# Sequence changes in an antibody Fv designed against a MoaD/ThiS family protein

The target is a MoaD/ThiS family protein from Myxococcia.

Target sequence: MAVFVVPPALEAELGQDVVRSDAPDVASLLAEVRLRLSVERQALLERGALLVNGRSIHRLRGLDTPLAPEDQVWLVFPAAGG

Starting Fv, with the heavy chain (HC) and light chain (LC) each numbered sequentially: VH: DVQLQESGPSLVKPSQTLSLTCSVTGDSITSGEWSWIRKFPGNRLEYMGFVNSGGFSLYNPSLKSRISITRDTSKNQYYLDLNSVTTEDTATYYCANPRRDYWGQGTLVTVSA VL: DIVLTQSPATLSVTPGNSVSLSCRASQSVDIYLHWYQQKSHESPRLLIKYASQLVSGIPSRFSGSGSGTDFTLSINSVETEDFGMYFCQQRFYDLPTFGGGTKLEIK

The predicted pose of the binder on its target:
């Protein structure tokens, strides 16, 4: 199963710090997570940067990036201006 | 009943590496966010970084060239290595899982020649 | 980096009186602001999570309010065991950060 590492901002609604999934790609994984969130928190899925195994999905295949077992998907929220 | 306990040296010389161990009992470090936090003289807290359930680490940018946080799941321990220390690194070091309000008792580390 | 500015730095109060502690964030942290208490020679203890949710086991004289950039911790009828340091922490951005703290001391 691939692993979605839950950011602190989504922890309360997801009830866990890791979500395991058989999703074949990043888009599918996000769709599963979206269904478990309020509309207010769903907007955070679009604000953050997505990483697969530490690499930005922009350097991979974007949302179509395939997921292998034990791949880690991160949603991170970089602070503005350092 | 979850317990976190810091162990390591109380005195480190400048330019050396500060190495600390957090031993966790009552919960598995394969789940959660396992952090190092320090309190300076004058009561300022600094979040140093964490290692998570997937073994991924995230570090304070001010420390990222000097810090490493790793884990050994077979021993249920995680570690802090802070390279090239100076007297400004003198602090009480806590291991913690702040999301679950788990804290070690803290260990004072003094950096002095 | 997200800076949390706590004021006042020191607050002197007679037990029985009520106080409010301020935490201001340099950028919006939404509701992802938490409050910790740390007494002398103890580890920090979580009081309030998500700006306003009282943690189980914490006395009801503690309350939190605010969202975005301006947050308040209130203590109604301060008791002698409440003296110590109070820290806010944001957990919205990648790395959590702490405010500089407010020392609550007896007047």
């Amino acid at each position: 199963m691939a692993v979605f590492v839950v950011p602190p901002a989504l922890e309360a609604e997801l009830g866990q710090d890791v979500v395991r999934s058989d999703a074949p790609d990043v888009a599918s994984l996000l769709a599963e997570v979206r269904l478990r969130l309020s509309v207010e928190r769903q907007a955070l899925l679009e604000r953050g940067a997505l990483l697969v195994n530490g690499r930005s999905i922009h350097r991979l295949r974007g949302l179509d990036t395939p997921l292998a077992p034990e791949d880690q998907v991160w949603l991170v929220f970089p602070a503005a201006g350092g | 009943d979850v317990q976190l306990q810091e162990s390591g040296p109380s005195l480190v010389k400048p330019s050396q590496t500060l190495s600390l161990t957090c031993s966790v009992t009552g919960d598995s470090i394969t789940s959660g966010e396992w952090s190092w936090i320090r309190k300076f003289p004058g009561n300022r807290l600094e979040y140093m970084g964490f290692v998570n359930s997937g073994g991924f680490s995230l570090y304070n940018p001010s420390l990222k060239s000097r810090i490493s946080i790793t884990r050994d799941t077979s021993k249920n321990q995680y570690y802090l290595d802070l390279n090239s220390v100076t007297t400004e690194d003198t602090a009480t070091y806590y291991c913690a899982n702040p999301r679950r309000d788990y804290w070690g008792q803290g260990t004072l580390v003094t950096v002095s020649a | 980096d997200i800076v949390l500015t706590q004021s006042p730095a020191t607050l002197s109060v007679t037990p029985g009186n009520s106080v409010s502690l301020s935490c201001r964030a340099s950028q919006s942290v939404d509701i992802y602001l938490h409050w910790y208490q740390q007494k002398s020679h103890e580890s920090p203890r979580l009081l309030i999570k998500y700006a306003s949710q009282l943690v189980s086991g914490i006395p009801s004289r503690f309350s939190g309010s605010g969202s975005g950039t301006d947050f308040t911790l209130s203590i109604n009828s301060v008791e002698t065991e409440d003296f110590g340091m109070y820290f806010c922490q944001q957990r919205f951005y990648d790395l959590p950060t702490f405010g500089g703290g407010t020392k609550l001391e007896i007047k």

All structures and outcomes here are computed predictions, not measurements.

## 1. HC E33R

HC Glu33, in CDR-H1, makes only marginal contact with target Asp17. The predicted effect of arginine is positive, and this design becomes the baseline. Arg33 forms a salt bridge with target Glu11, hydrogen-bonds to the Val6 backbone and packs against Pro8. The gain probably comes from replacing a negative charge with a positive one near two acidic target residues.

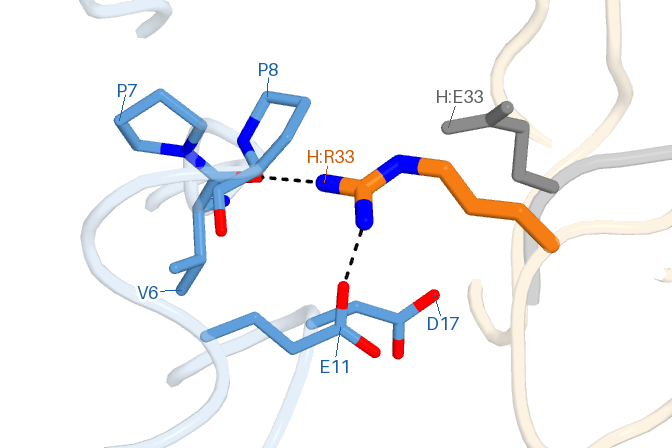
HC E33R near target Val6, Pro8, Glu11 and Asp17, with the old side chain gray, the new one orange and target residues blue. Each close-up shows one of several predicted models, with close polar atoms joined by dashes; the discussion ignores those that don't recur across predictions.

## 2. HC R33K

Lysine replaces HC Arg33, which contacts target Val6, Pro8 and Glu11. The predicted effect is neutral, so arginine stays. Lys33 keeps only the Glu11 salt bridge, suggesting that charge matters more here than arginine's additional contacts.

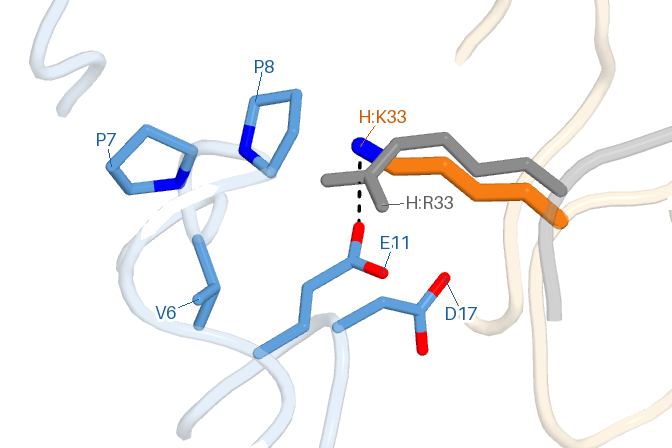
HC R33K with target Val6, Pro8, Glu11 and Asp17.

## 3. LC R91Y

LC Arg91, in CDR-L3, lies at the edge of contact with target Pro8 and Ala9. Tyrosine has no appreciable predicted effect and is not adopted. It packs on Pro8 and hydrogen-bonds to Glu11, but these added contacts bring no evident benefit.

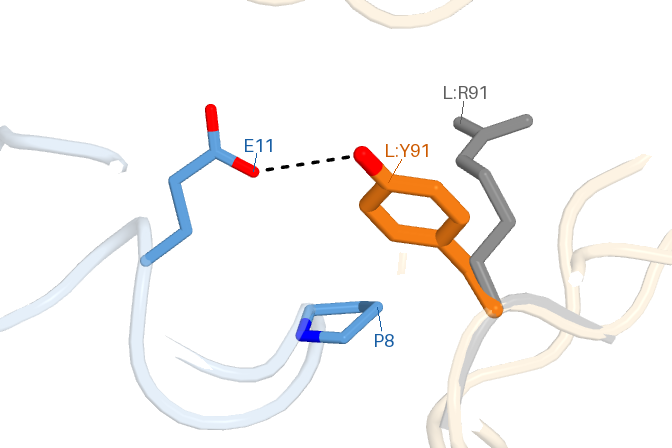
LC R91Y beside target Pro8 and Glu11.

## 4. HC F56W

HC Phe56, in CDR-H2, rests on the target strand residues Val3, Val5, Gln72 and Trp74. With tryptophan the predicted effect is neutral, and the baseline stands. The larger ring packs on Gln72 and Trp74 and adds a hydrogen bond to Gln72, which may offset its lost contact with both valines.

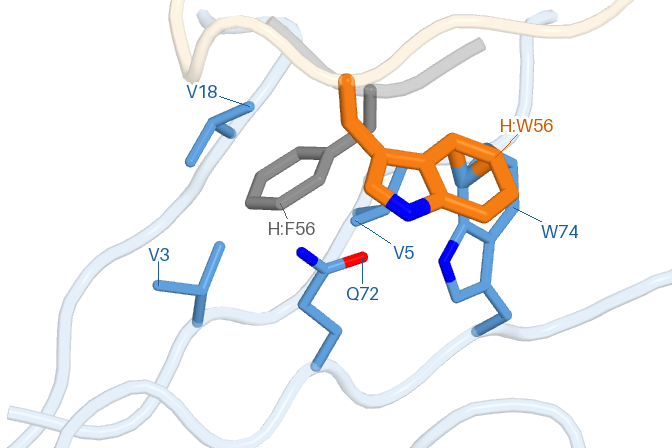
HC F56W with target Val3, Val5, Gln72 and Trp74.

## 5. HC S53R

HC Ser53, in CDR-H2, hydrogen-bonds to target Asp17 through both backbone and side chain. Arginine has a negative predicted effect and is dropped. Arg53 packs on target Val18 but loses the Asp17 bonds and brings its charge close to Arg20. Both the lost bonds and the repulsion plausibly contribute.

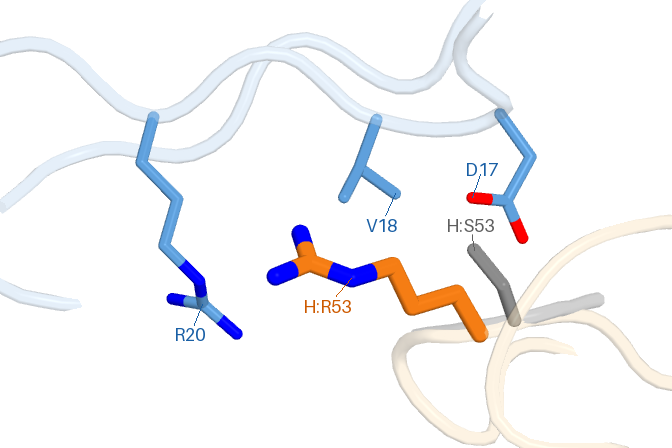
HC S53R near target Asp17, Val18 and Arg20.

## 6. HC G32N

In the baseline, HC Gly32 of CDR-H1 only grazes target Asp17. The predicted effect of asparagine is negligible, and glycine remains. Asn32 is just as peripheral, so its amide appears to find no useful partner.

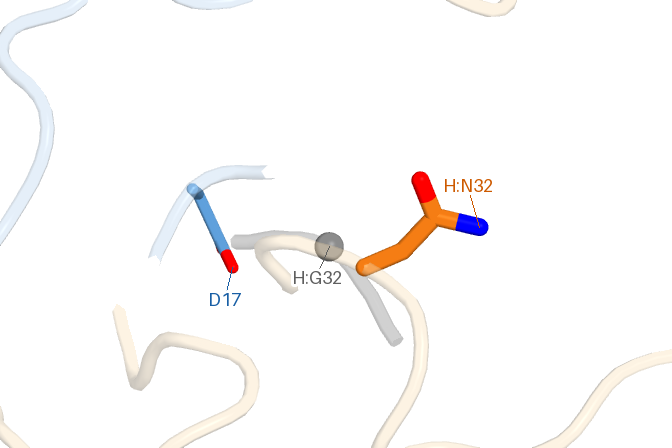
HC G32N next to target Asp17.

## 7. HC R33D

Aspartate replaces HC Arg33, the residue that pairs with target Glu11 and touches Val6 and Pro8. The predicted effect is strongly negative, so arginine is retained. The complex cannot be modelled with confidence, leaving the new contacts unknown. Repulsion from target Glu11 and Asp17 would fit the series, in which both basic residues outperform both acidic ones.

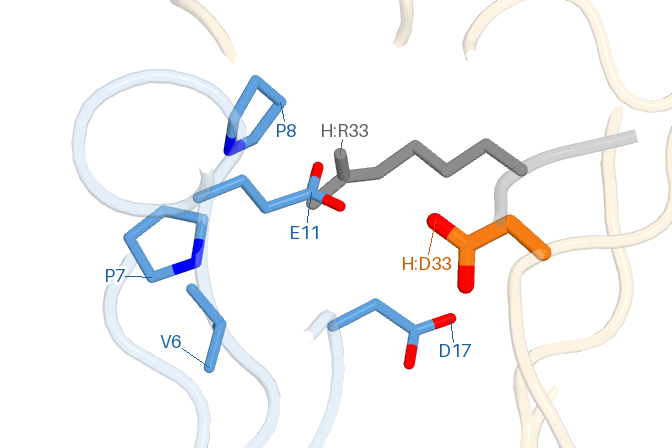
HC R33D with target Val6, Pro8, Glu11 and Asp17.

## 8. HC G32R and HC S53R

Two arginines replace HC Gly32, which skims target Asp17, and HC Ser53, which hydrogen-bonds to it. Together they have a negative predicted effect, and neither is kept. No reliable binding geometry emerges. S53R was unfavorable alone and could account for the result, so the role of G32R is unresolved.

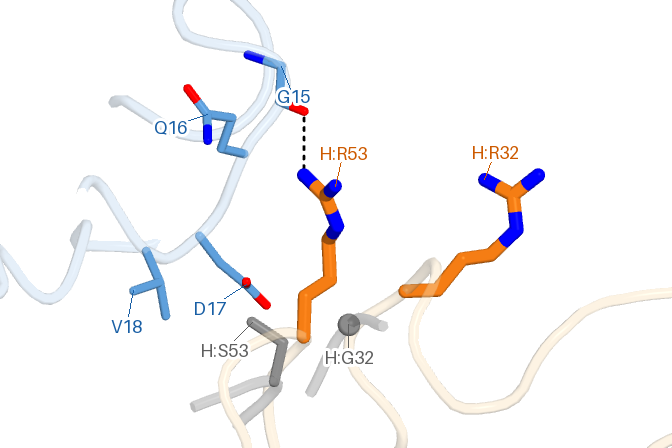
HC S53R and HC G32R near target Gly15, Gln16, Asp17 and Val18.

## 9. LC F92W

LC Phe92, in CDR-L3, packs against the target helix residues Ala9 and Leu44. For tryptophan the predicted effect is negative, and phenylalanine stays. The modelled placement is too uncertain to assign contacts, though the larger ring may be too bulky for this site.

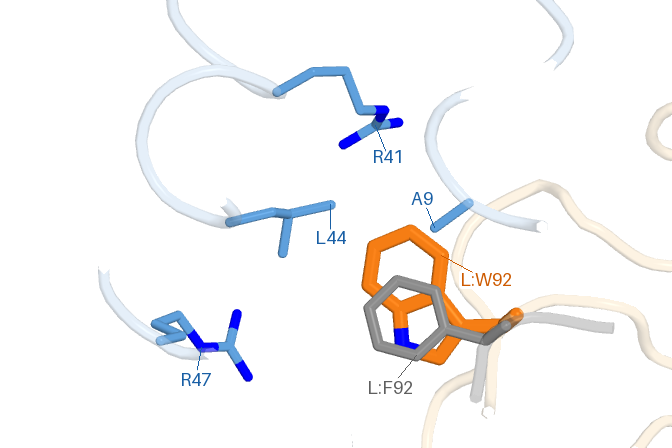
LC F92W with target Ala9, Arg41, Leu44 and Arg47.

## 10. HC S53T

Threonine adds a methyl group to HC Ser53, a hydrogen-bond partner of target Asp17. The predicted effect is neutral, leaving the baseline in place. Thr53 keeps the side-chain bond, loses the backbone bond and packs on target Val18. Unlike arginine, a small hydroxyl-bearing residue seems to fit.

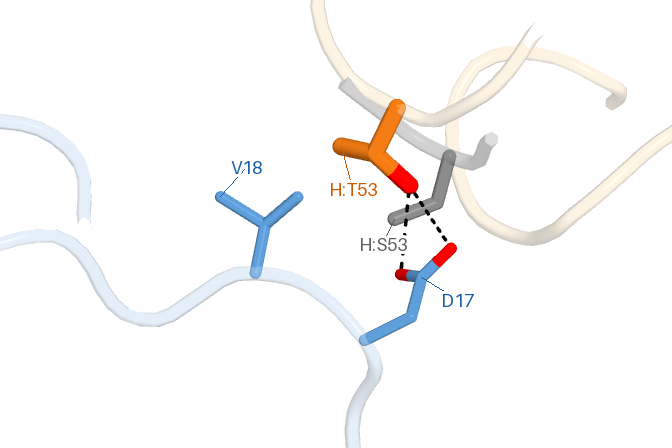
HC S53T beside target Asp17 and Val18.

## 11. LC Q27L

LC Gln27, in CDR-L1, packs on target Ala79 and Ala80 and hydrogen-bonds to the Ala80 backbone. Leucine has essentially no predicted effect and is not carried forward. It preserves the packing without the hydrogen bond, which therefore appears dispensable.

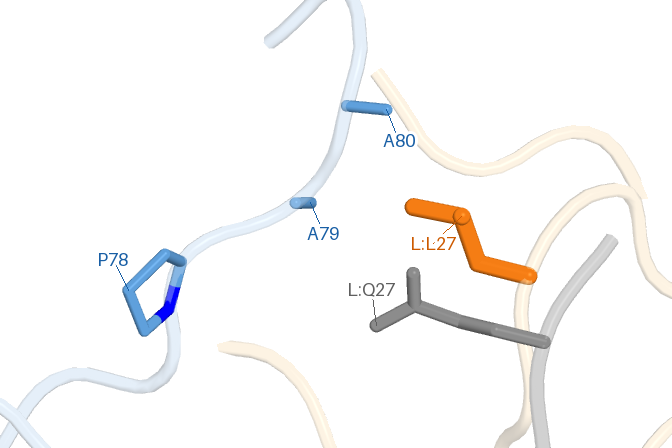
LC Q27L with target Pro78, Ala79 and Ala80.

## 12. HC G32Y and LC Y93M

HC Gly32 has little contact with target Asp17, while LC Tyr93, in CDR-L3, packs on target Phe77. The predicted effect of the pair is strongly positive, and both changes enter the baseline.

HC Tyr32 remains marginal, but LC Met93 packs against target Pro7, Leu44, Leu75 and Phe77. HC Arg33 and Asn52 gain contacts with Asp17, while some contacts with Trp74, Ala79 and Ala80 are lost. Flexible, nonpolar methionine may fit its hydrophobic patch better than tyrosine, although this trial cannot separate the two changes.

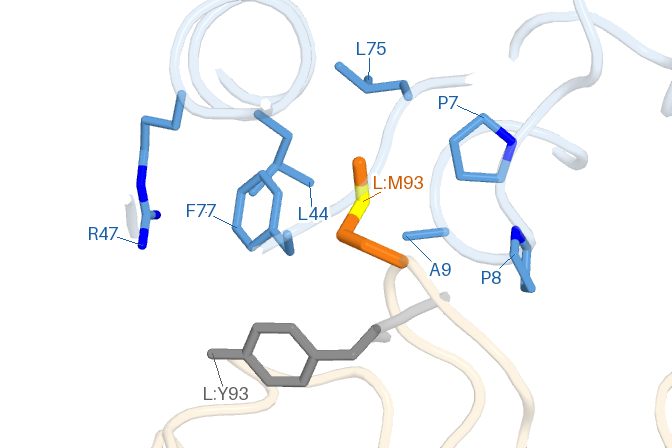
LC Y93M among target Pro7, Leu44, Leu75 and Phe77.

## 13. LC Y32F

LC Tyr32, in CDR-L1, packs on target Ala9, Arg41 and Leu44 and hydrogen-bonds to Arg41. Removing its hydroxyl has a positive predicted effect, and Phe32 joins the baseline. The ring keeps its packing partners without the hydrogen bond, and HC Arg99 gains packing on target Glu11. The site may prefer a nonpolar ring, but the contacts do not fully explain the gain.

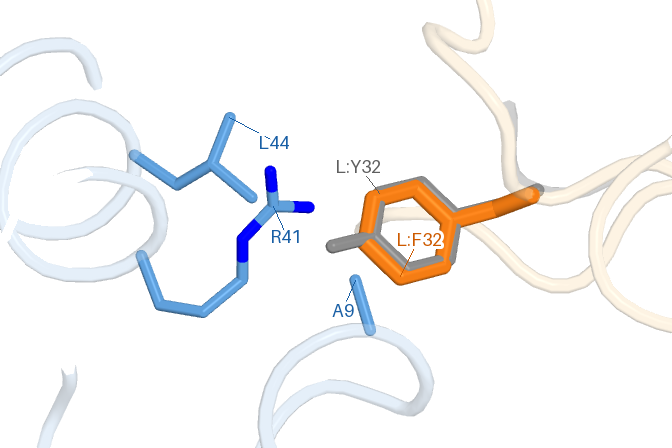
LC Y32F against target Ala9, Arg41 and Leu44.

## 14. HC T30S and LC D94F

HC Thr30 has no persistent target contact, and LC Asp94, in CDR-L3, hydrogen-bonds to the backbone of target Phe77. The combined predicted effect is negative, so both changes are discarded.

Ser30 also makes no steady contact. Phe94 gives up the hydrogen bond to pack on target Val5 through Pro8, Trp74 and Val76. The salt bridge from HC Arg99 to Glu11 disappears, as do the backbone hydrogen bond from LC Phe92 to Ala9 and the packing of HC Asn52 on Asp17. These losses may outweigh the new packing, though neither change is tested alone.

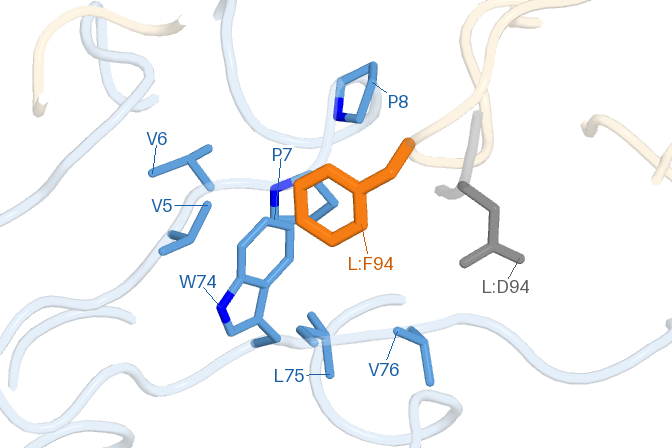
LC D94F with target Val5, Val6, Pro7, Pro8, Trp74 and Val76.

## 15. HC N52Y and LC D94F

HC Asn52, in CDR-H2, packs on target Asp17, and LC Asp94 bonds to the target Phe77 backbone. Here the predicted effect is neutral, and the baseline is unchanged.

Tyr52 touches target Val5 as well as Asp17, and Phe94 covers much the same surface as before. The Arg99 salt bridge and Phe92 backbone bond are again lost, along with the bond from HC Arg33 to Val6. Extra packing by HC Tyr52, Tyr32 and Phe56 may compensate.

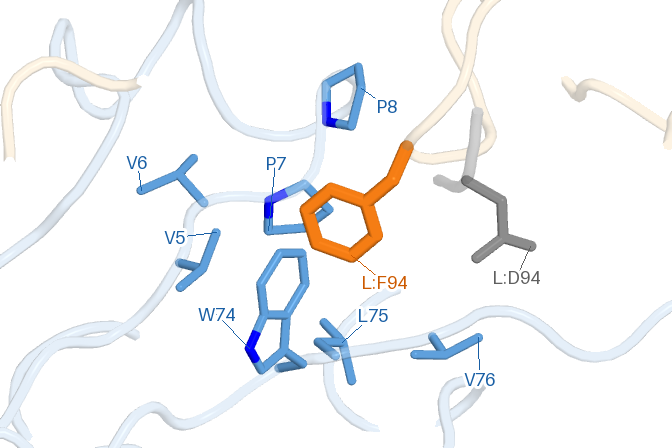
LC D94F near target Val5, Val6, Pro7, Pro8 and Trp74.

## 16. HC S57T and LC M93Y

HC Ser57, in CDR-H2, scarcely reaches target Trp74, whereas LC Met93 packs on target Pro7, Leu44, Leu75 and Phe77. The pair's predicted effect is negative, and neither is adopted.

Thr57 stays peripheral. Tyr93 lies on target Phe77, Pro78 and Ala79 instead of filling the hydrophobic patch, and LC Phe92 loses its contacts with Ala9. This supports a role for methionine in trial 12, although S57T may also contribute.

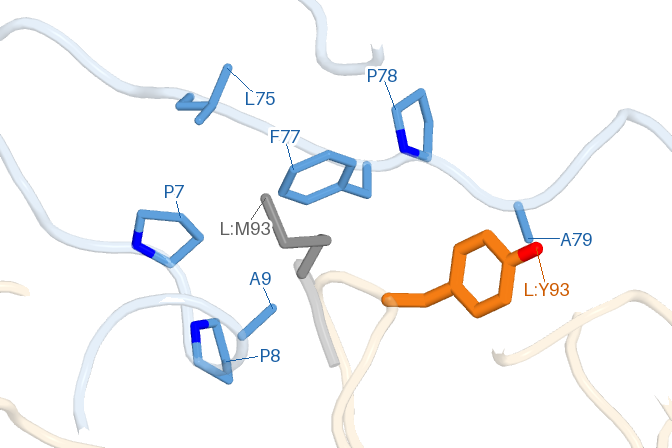
LC M93Y with target Pro7, Leu75, Phe77, Pro78 and Ala79.

## Final design and target preferences

The best design is the baseline from trial 13, carrying HC G32Y, HC E33R, LC Y32F and LC Y93M. Its interface is modelled with confidence and is predicted to be far better than that of the starting design.

Final sequences: VH: DVQLQESGPSLVKPSQTLSLTCSVTGDSITSYRWSWIRKFPGNRLEYMGFVNSGGFSLYNPSLKSRISITRDTSKNQYYLDLNSVTTEDTATYYCANPRRDYWGQGTLVTVSA VL: DIVLTQSPATLSVTPGNSVSLSCRASQSVDIFLHWYQQKSHESPRLLIKYASQLVSGIPSRFSGSGSGTDFTLSINSVETEDFGMYFCQQRFMDLPTFGGGTKLEIK

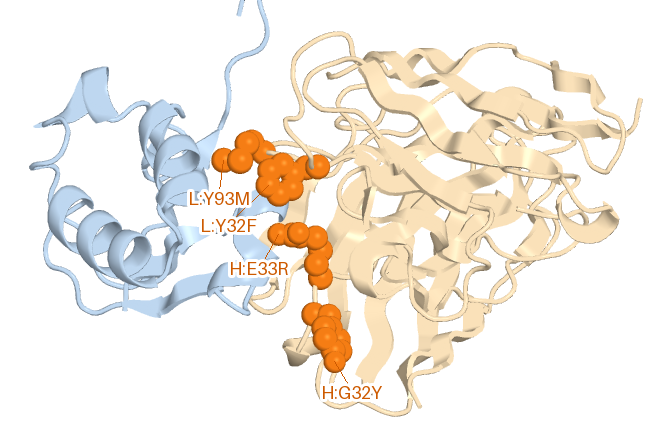
The final complex, with the target pale blue, the binder pale orange and side chains that differ from the start as orange spheres.

On the heavy chain, the predictions favor arginine or lysine at HC 33 to pair with target Glu11, which HC Arg99 also engages. HC 53 suits serine or threonine, which hydrogen-bond to target Asp17. An aromatic residue at HC 56 covers the target's strands, with HC Leu58 packing on Trp74. HC Tyr32 is retained, but its own contribution is unknown.

On the light chain, they favor nonpolar packing around target Leu44: phenylalanine at LC 32 and LC 92 and, probably, methionine at LC 93 to reach Pro7, Leu75 and Phe77. LC Asp94 supplies a hydrogen bond to the Phe77 backbone.

The predictions disfavor acidic residues at HC 33, arginine at HC 53 and tryptophan at LC 92. Phenylalanine at LC 94 brings no advantage in either pairing, and in both its extra packing comes with the loss of polar contacts elsewhere.